The target is dTTP/UTP pyrophosphatase from the Terrabacteria group.

Target sequence: MKIVLASSSPRRQQLLELIGLTFTIVVSQIEEDNAKDLPPHELAIGQARDKAMDVSKQVAGDAVVIGADTIVVLDGKVFGKPVDRQDAVRMLIALAGREHTVISGVAVVRGGRVFTGFSATAVTLRPLSAAQIERYVDTGEPMDKAGAYAIQGQGTLLVESINGCYNNVVGLPLVLLSKLLGQAGVELL

Starting minibinder sequence: DIEEVEEEVIVPSEEEVERAVRRFLKKVVDNNEYKNGQEVIVYVEENKKTGTYRVRMKGQRRRKHQ

A model of the two together, with the target as the first chain:
Amino acid sequence: MKIVLASSSPRRQQLLELIGLTFTIVVSQIEEDNAKDLPPHELAIGQARDKAMDVSKQVAGDAVVIGADTIVVLDGKVFGKPVDRQDAVRMLIALAGREHTVISGVAVVRGGRVFTGFSATAVTLRPLSAAQIERYVDTGEPMDKAGAYAIQGQGTLLVESINGCYNNVVGLPLVLLSKLLGQAGVELL
Amino acid sequence: DIEEVEEEVIVPSEEEVERAVRRFLKKVVDNNEYKNGQEVIVYVEENKKTGTYRVRMKGQRRRKHQ
């Protein structure tokens, strides 16, 4: 049995390494579309499942494939990765000083069995001035992150509080993942 | 009040799997409002002998009071 991460995210790789998993990476060729007119939790689950299923078709033998997708939701609107600097600034202006929800979909595929789920975490960003937002965006850190921020890097200075799973906000809810892996016959703790 | 919700169905197609999951998600997520720390789990297994799918779904919702 081998474990495969269907994601190129360095953060998801680091999280799996943290819990001591040995795995390989196979990146899905499916294009992400978090702009679809679907409920946010359905988008996240569907994208995670589709990536894991795509990769499962490419790997041989008894493989456990992990897929994930993370989105930021405020006022019913999905915030993906910013397309440019101005988009990152716009997102942070919208999120600053407010509570939003981070939703990750997770999928585990083994053989003909598909286990999926989502995790939702409330995140509050502190109030931010235009100058603070511009300085953060100029680090470049926002550009590959849903909602234009990261809770771990320099963006840790923006996050006032969370209610829910921390690792969900990083990009891979490890407690949910451990439950799905357990159902697939992979026991961690 | 939090209540556990669980449902299991056997359906004949992938289209019916999607419908069953969507119906279940509507039971546990109200108006795209999420309980802090909310988790939902969905299991799907194809039975190639029968051409059917087993769908097992678990989640949590807040009980409404009248």

All structures and binding changes described here were computed by a model, not measured.

## Variant 1: L25Y

L25, in the binder's first helix, rested against the target's H41 and E42. With tyrosine there, predicted binding was essentially unchanged, and the starting design remained the baseline. The ring kept those contacts and also reached the target's I45, so touching more of the target does not necessarily improve a design.

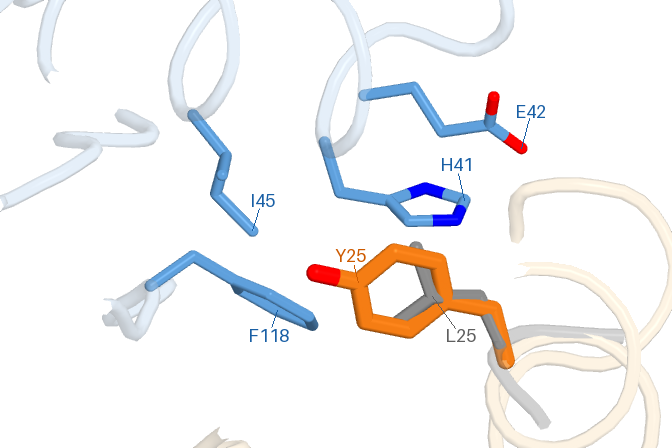
L25Y near target H41, E42, I45 and F118, with the old side chain in gray, the new one in orange and target residues in blue. In every panel, a dashed line is a polar contact in that particular model; some don't hold up in repeat predictions, and the text doesn't count them.

## Variant 2: R22A

On the same helix, R22 formed a salt bridge with the target's E42. The alanine variant ranked about level with the baseline and was not kept. A22 only grazed E42, suggesting that the bridge had been worth little, as is common for charge pairs exposed to water.

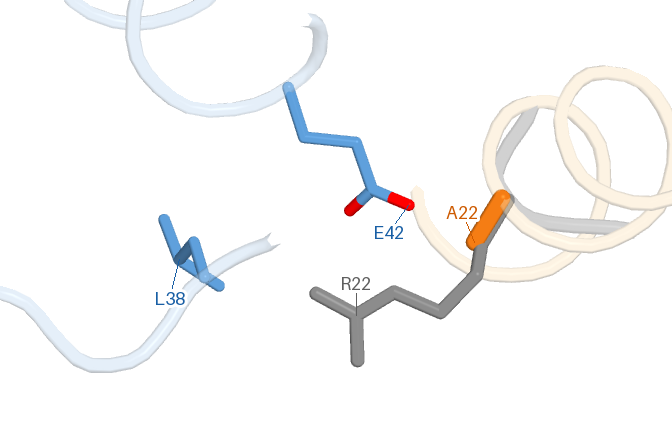
R22A beside target L38 and E42.

## Variant 3: Y34M

The binder's loop residue Y34 hydrogen-bonded to the target's H41, including its backbone, and nestled against H41, I103, F118 and A120. Methionine was computed to be unfavorable. It still touched H41, I103 and F118, but the hydrogen bonds and the A120 contact disappeared, and binder N32 left target P40. A flexible hydrophobic chain apparently replaced only part of what the ring and hydroxyl supplied.

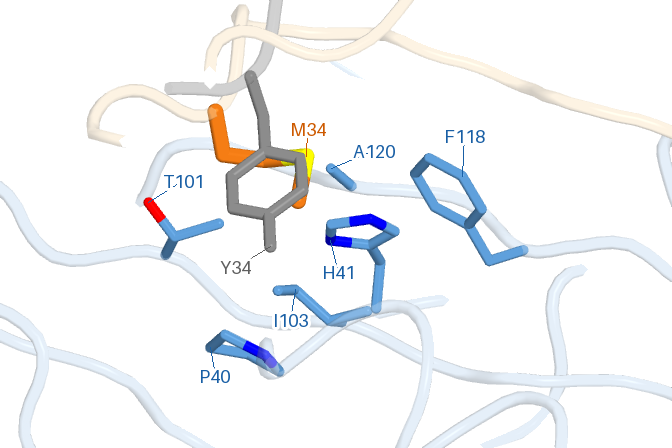
Y34M among target P40, H41, T101, I103, F118 and A120.

## Variant 4: V44N

V44, in the binder's second strand, paired with the target's V114 through backbone hydrogen bonding. Asparagine brought a large predicted loss, and the model could not place the binder reliably. Valine favors an extended strand much more than asparagine does, so the mutation may have undermined the shape that the pairing needs.

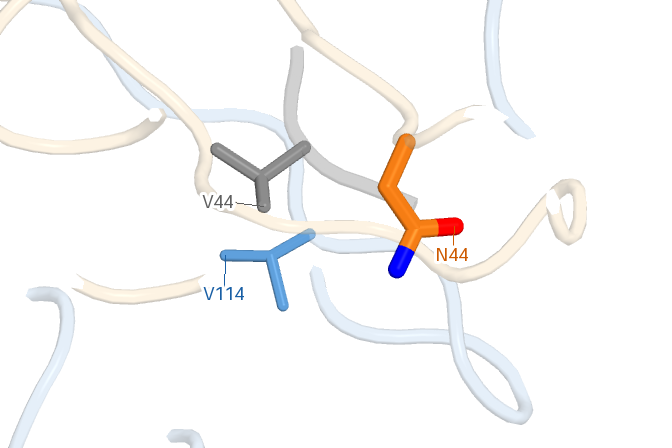
V44N overlaid on the baseline pose, next to target V114.

## Variant 5: E39L

Earlier in that strand, E39 lay against the target's L176 and formed a salt bridge with its K179. Predicted binding was weaker with leucine, which made only glancing contact with target F118, L176 and K179. The likely cost was giving up the charge pair without gaining snug hydrophobic packing.

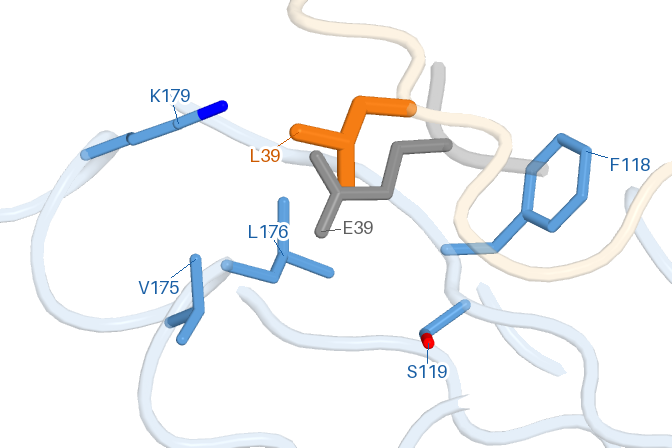
E39L with target F118, S119, V175, L176 and K179.

## Variant 6: E39K

This mutation reversed the charge of the same binder glutamate, next to target L176 and K179. It was predicted to diminish binding sharply, and no dependable bound arrangement emerged. Lysine presumably turned an attraction to K179 into repulsion, which would explain why it fared worse than neutral leucine.

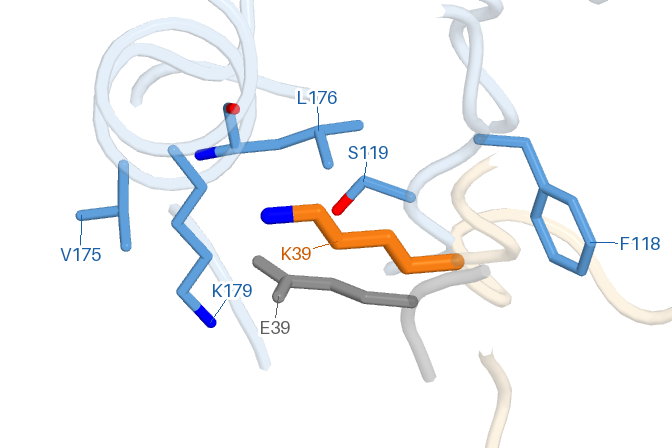
E39K overlaid on the baseline pose, with target F118, S119, V175, L176 and K179.

## Variant 7: E39F

An aromatic ring next replaced E39, the binder's partner for target L176 and K179. The variant ranked lower than the baseline. Phenylalanine met the target's S119, V175 and L176 but could form no salt bridge. Together, the substitutions here suggest that the negative charge mattered more than added hydrophobic surface.

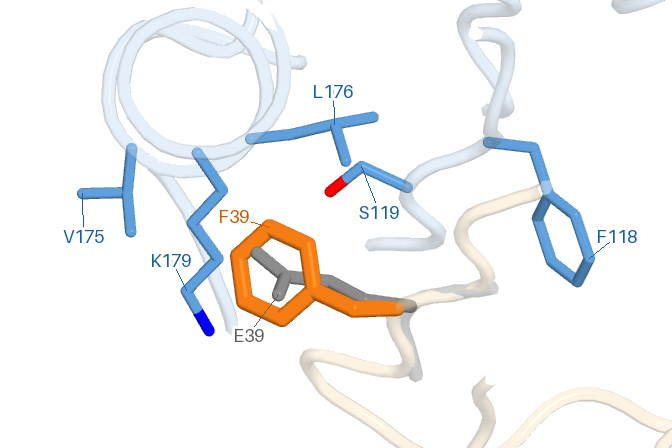
E39F with target F118, S119, V175, L176 and K179.

## Variant 8: Q38G

The binder's strand residue Q38 leaned on the target's F118 and hydrogen-bonded, backbone to backbone, with A120. Removing its side chain gave a predicted loss. The A120 bond survived and binder E39 gained packing against target K179, but position 38 no longer touched F118. That missing contact, perhaps with glycine's extra flexibility, probably accounts for the result.

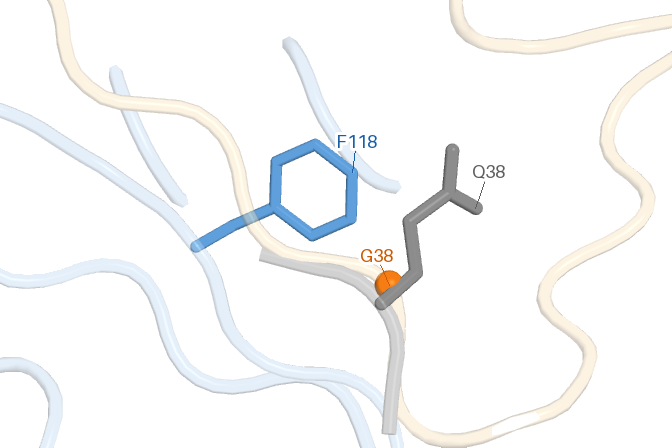
Q38G beside target F118.

## Variant 9: Y43I

Farther along the binder strand, Y43 contacted the target's R113 and F115. Isoleucine was predicted to boost binding, and this variant became the baseline. I43 kept F115 and exchanged R113 for the target's Q183, while the backbone of binder V42 gained hydrogen bonding to target T116. Isoleucine is branched at its beta carbon and suits strands, so it may have helped the paired strands sit together more neatly.

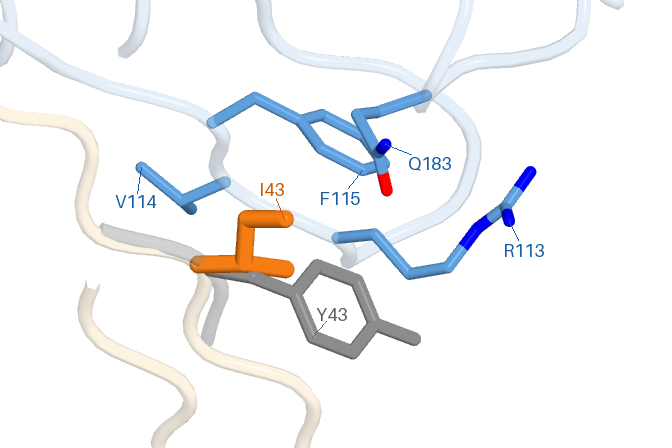
Y43I among target R113, V114, F115 and Q183.

## Variant 10: G37K

G37, at the start of the binder's second strand, made a backbone hydrogen bond with the target's A120. Lysine here was computed to be unfavorable relative to the Y43I baseline. The bond was lost, and K37 merely brushed target A120 and G164. The close approach may require glycine's small size or its unusual range of backbone angles.

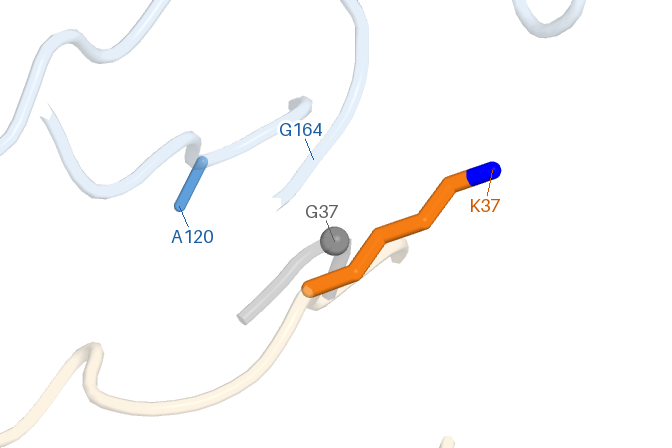
G37K near target A120 and G164.

## Variant 11: K35L

K35, in the binder loop, had only marginal contact with the target's A120. Leucine produced a predicted gain, making Y43I + K35L the baseline. L35 was just as peripheral, so the contacts do not explain the improvement. An effect on the loop's own conformation is one possibility.

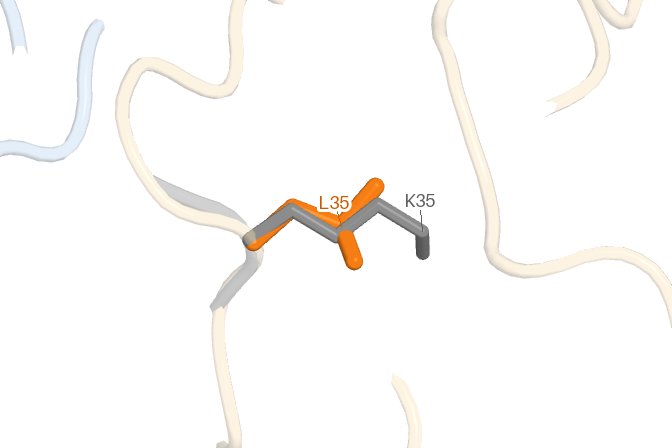
K35L, with no target residue close enough to be drawn.

## Variant 12: G37W

Tryptophan was placed at binder G37, whose backbone bonded to the target's A120. Predicted binding was far weaker. The ring lay against target G164, but the A120 bond was gone, as it had been with lysine. Since chemically different side chains broke the same bond, limited room or backbone geometry seems a likelier cause than charge.

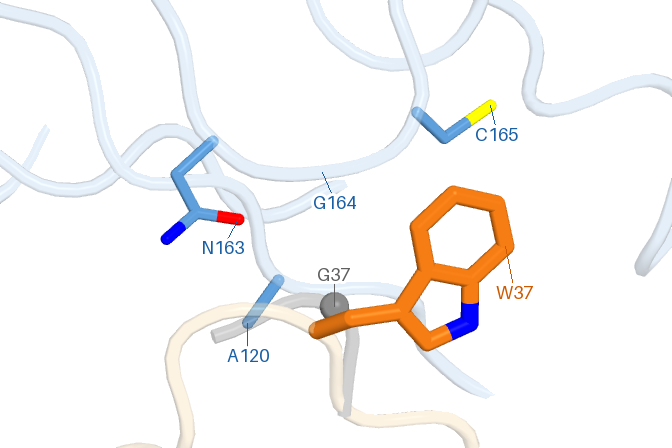
G37W with target A120, N163, G164 and C165.

## Variant 13: E46R

E46, toward the far end of the binder strand, only skimmed the target's G112. Reversing its charge made no appreciable difference to the ranking, and the baseline stood. Arginine was equally detached, probably leaving its charge with no close partner to attract or repel.

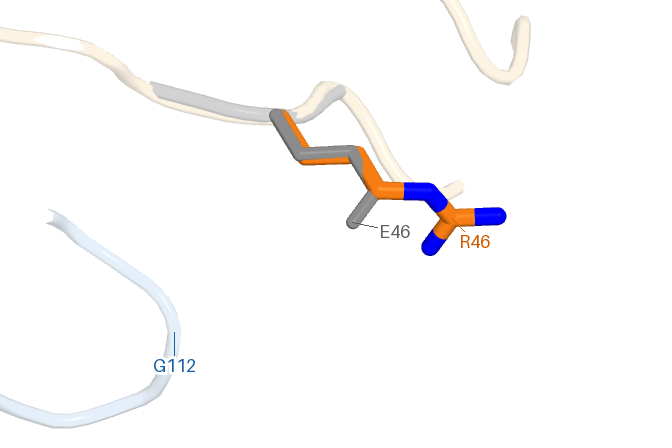
E46R near target G112.

## Variant 14: Y34Q

In the current baseline, binder Y34 hydrogen-bonded to the target's H41 and sat among H41, T101, I103, F118 and A120. The glutamine variant ranked far lower. Q34 held no consistent contact with the target, and the changes spread. Binder Q38 lost its backbone bond to target A120, binder N32 left target P40, and binder L25 shifted from target E42 to I45. Tyrosine thus appears to anchor the surrounding interface, with methionine preserving some of its hydrophobic role and polar glutamine very little.

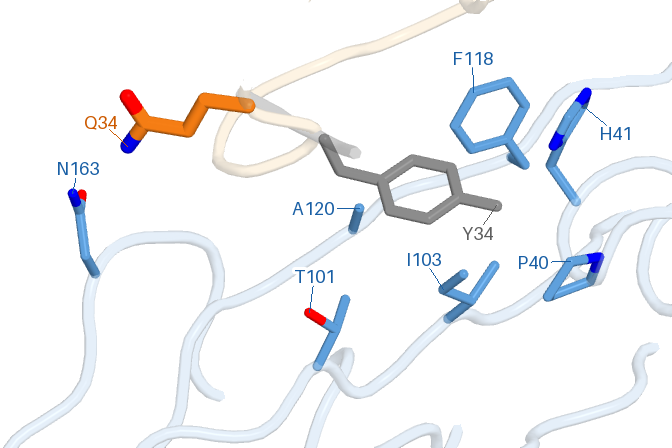
Y34Q among target P40, H41, T101, I103, F118, A120 and N163.

## Variant 15: N36P

N36, in the loop just before the binder strand, touched the target's N163. Proline was computed to be favorable and was carried forward. It kept the N163 contact and also reached the target's A122. Its ring offers nonpolar surface and restricts the backbone, so both packing and a better-organized loop may have contributed.

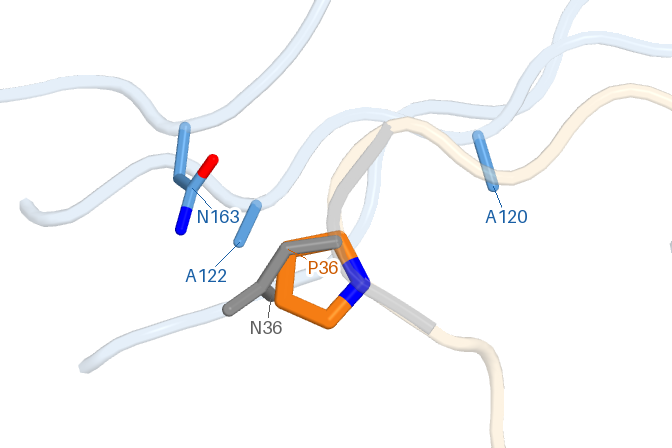
N36P beside target A120, A122 and N163.

## What this target wants from a binder

The best design overall, Y43I + K35L + N36P, ranked far higher than the start and had a confidently predicted interface.

Final sequence: DIEEVEEEVIVPSEEEVERAVRRFLKKVVDNNEYLPGQEVIVIVEENKKTGTYRVRMKGQRRRKHQ

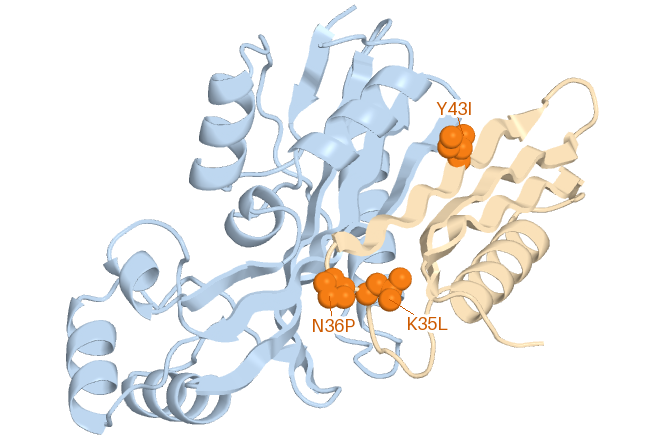
The whole final complex, with the target in pale blue, the binder in pale orange and the side chains changed by K35L + N36P + Y43I as orange spheres.

The predictions favor a binder strand, positions 37 to 44, whose backbone pairs with the target's A120, F118, T116 and V114. Beta-branched side chains suit its later part: isoleucine was preferred to tyrosine at 43, and valine strongly to asparagine at 44. Binder V40 covers target F118, and binder I41 meets target L176, K179 and L180, though neither was varied. At the strand's start, the model favors glycine at 37, a side chain such as glutamine at 38 to reach target F118, and glutamate at 39 opposite target K179.

In the preceding binder loop, the predictions favor tyrosine at 34, which combines hydrogen bonding to target H41 with hydrophobic contact around I103 and F118, followed by leucine at 35 and proline at 36. Binder positions 22, 25 and 46 were indifferent to the mutations tried. For predicted binding, the changes to avoid are replacing Y34, adding bulk at 37, removing the side chain at 38, neutralizing or especially reversing the charge at 39, and putting a poor strand former at 44.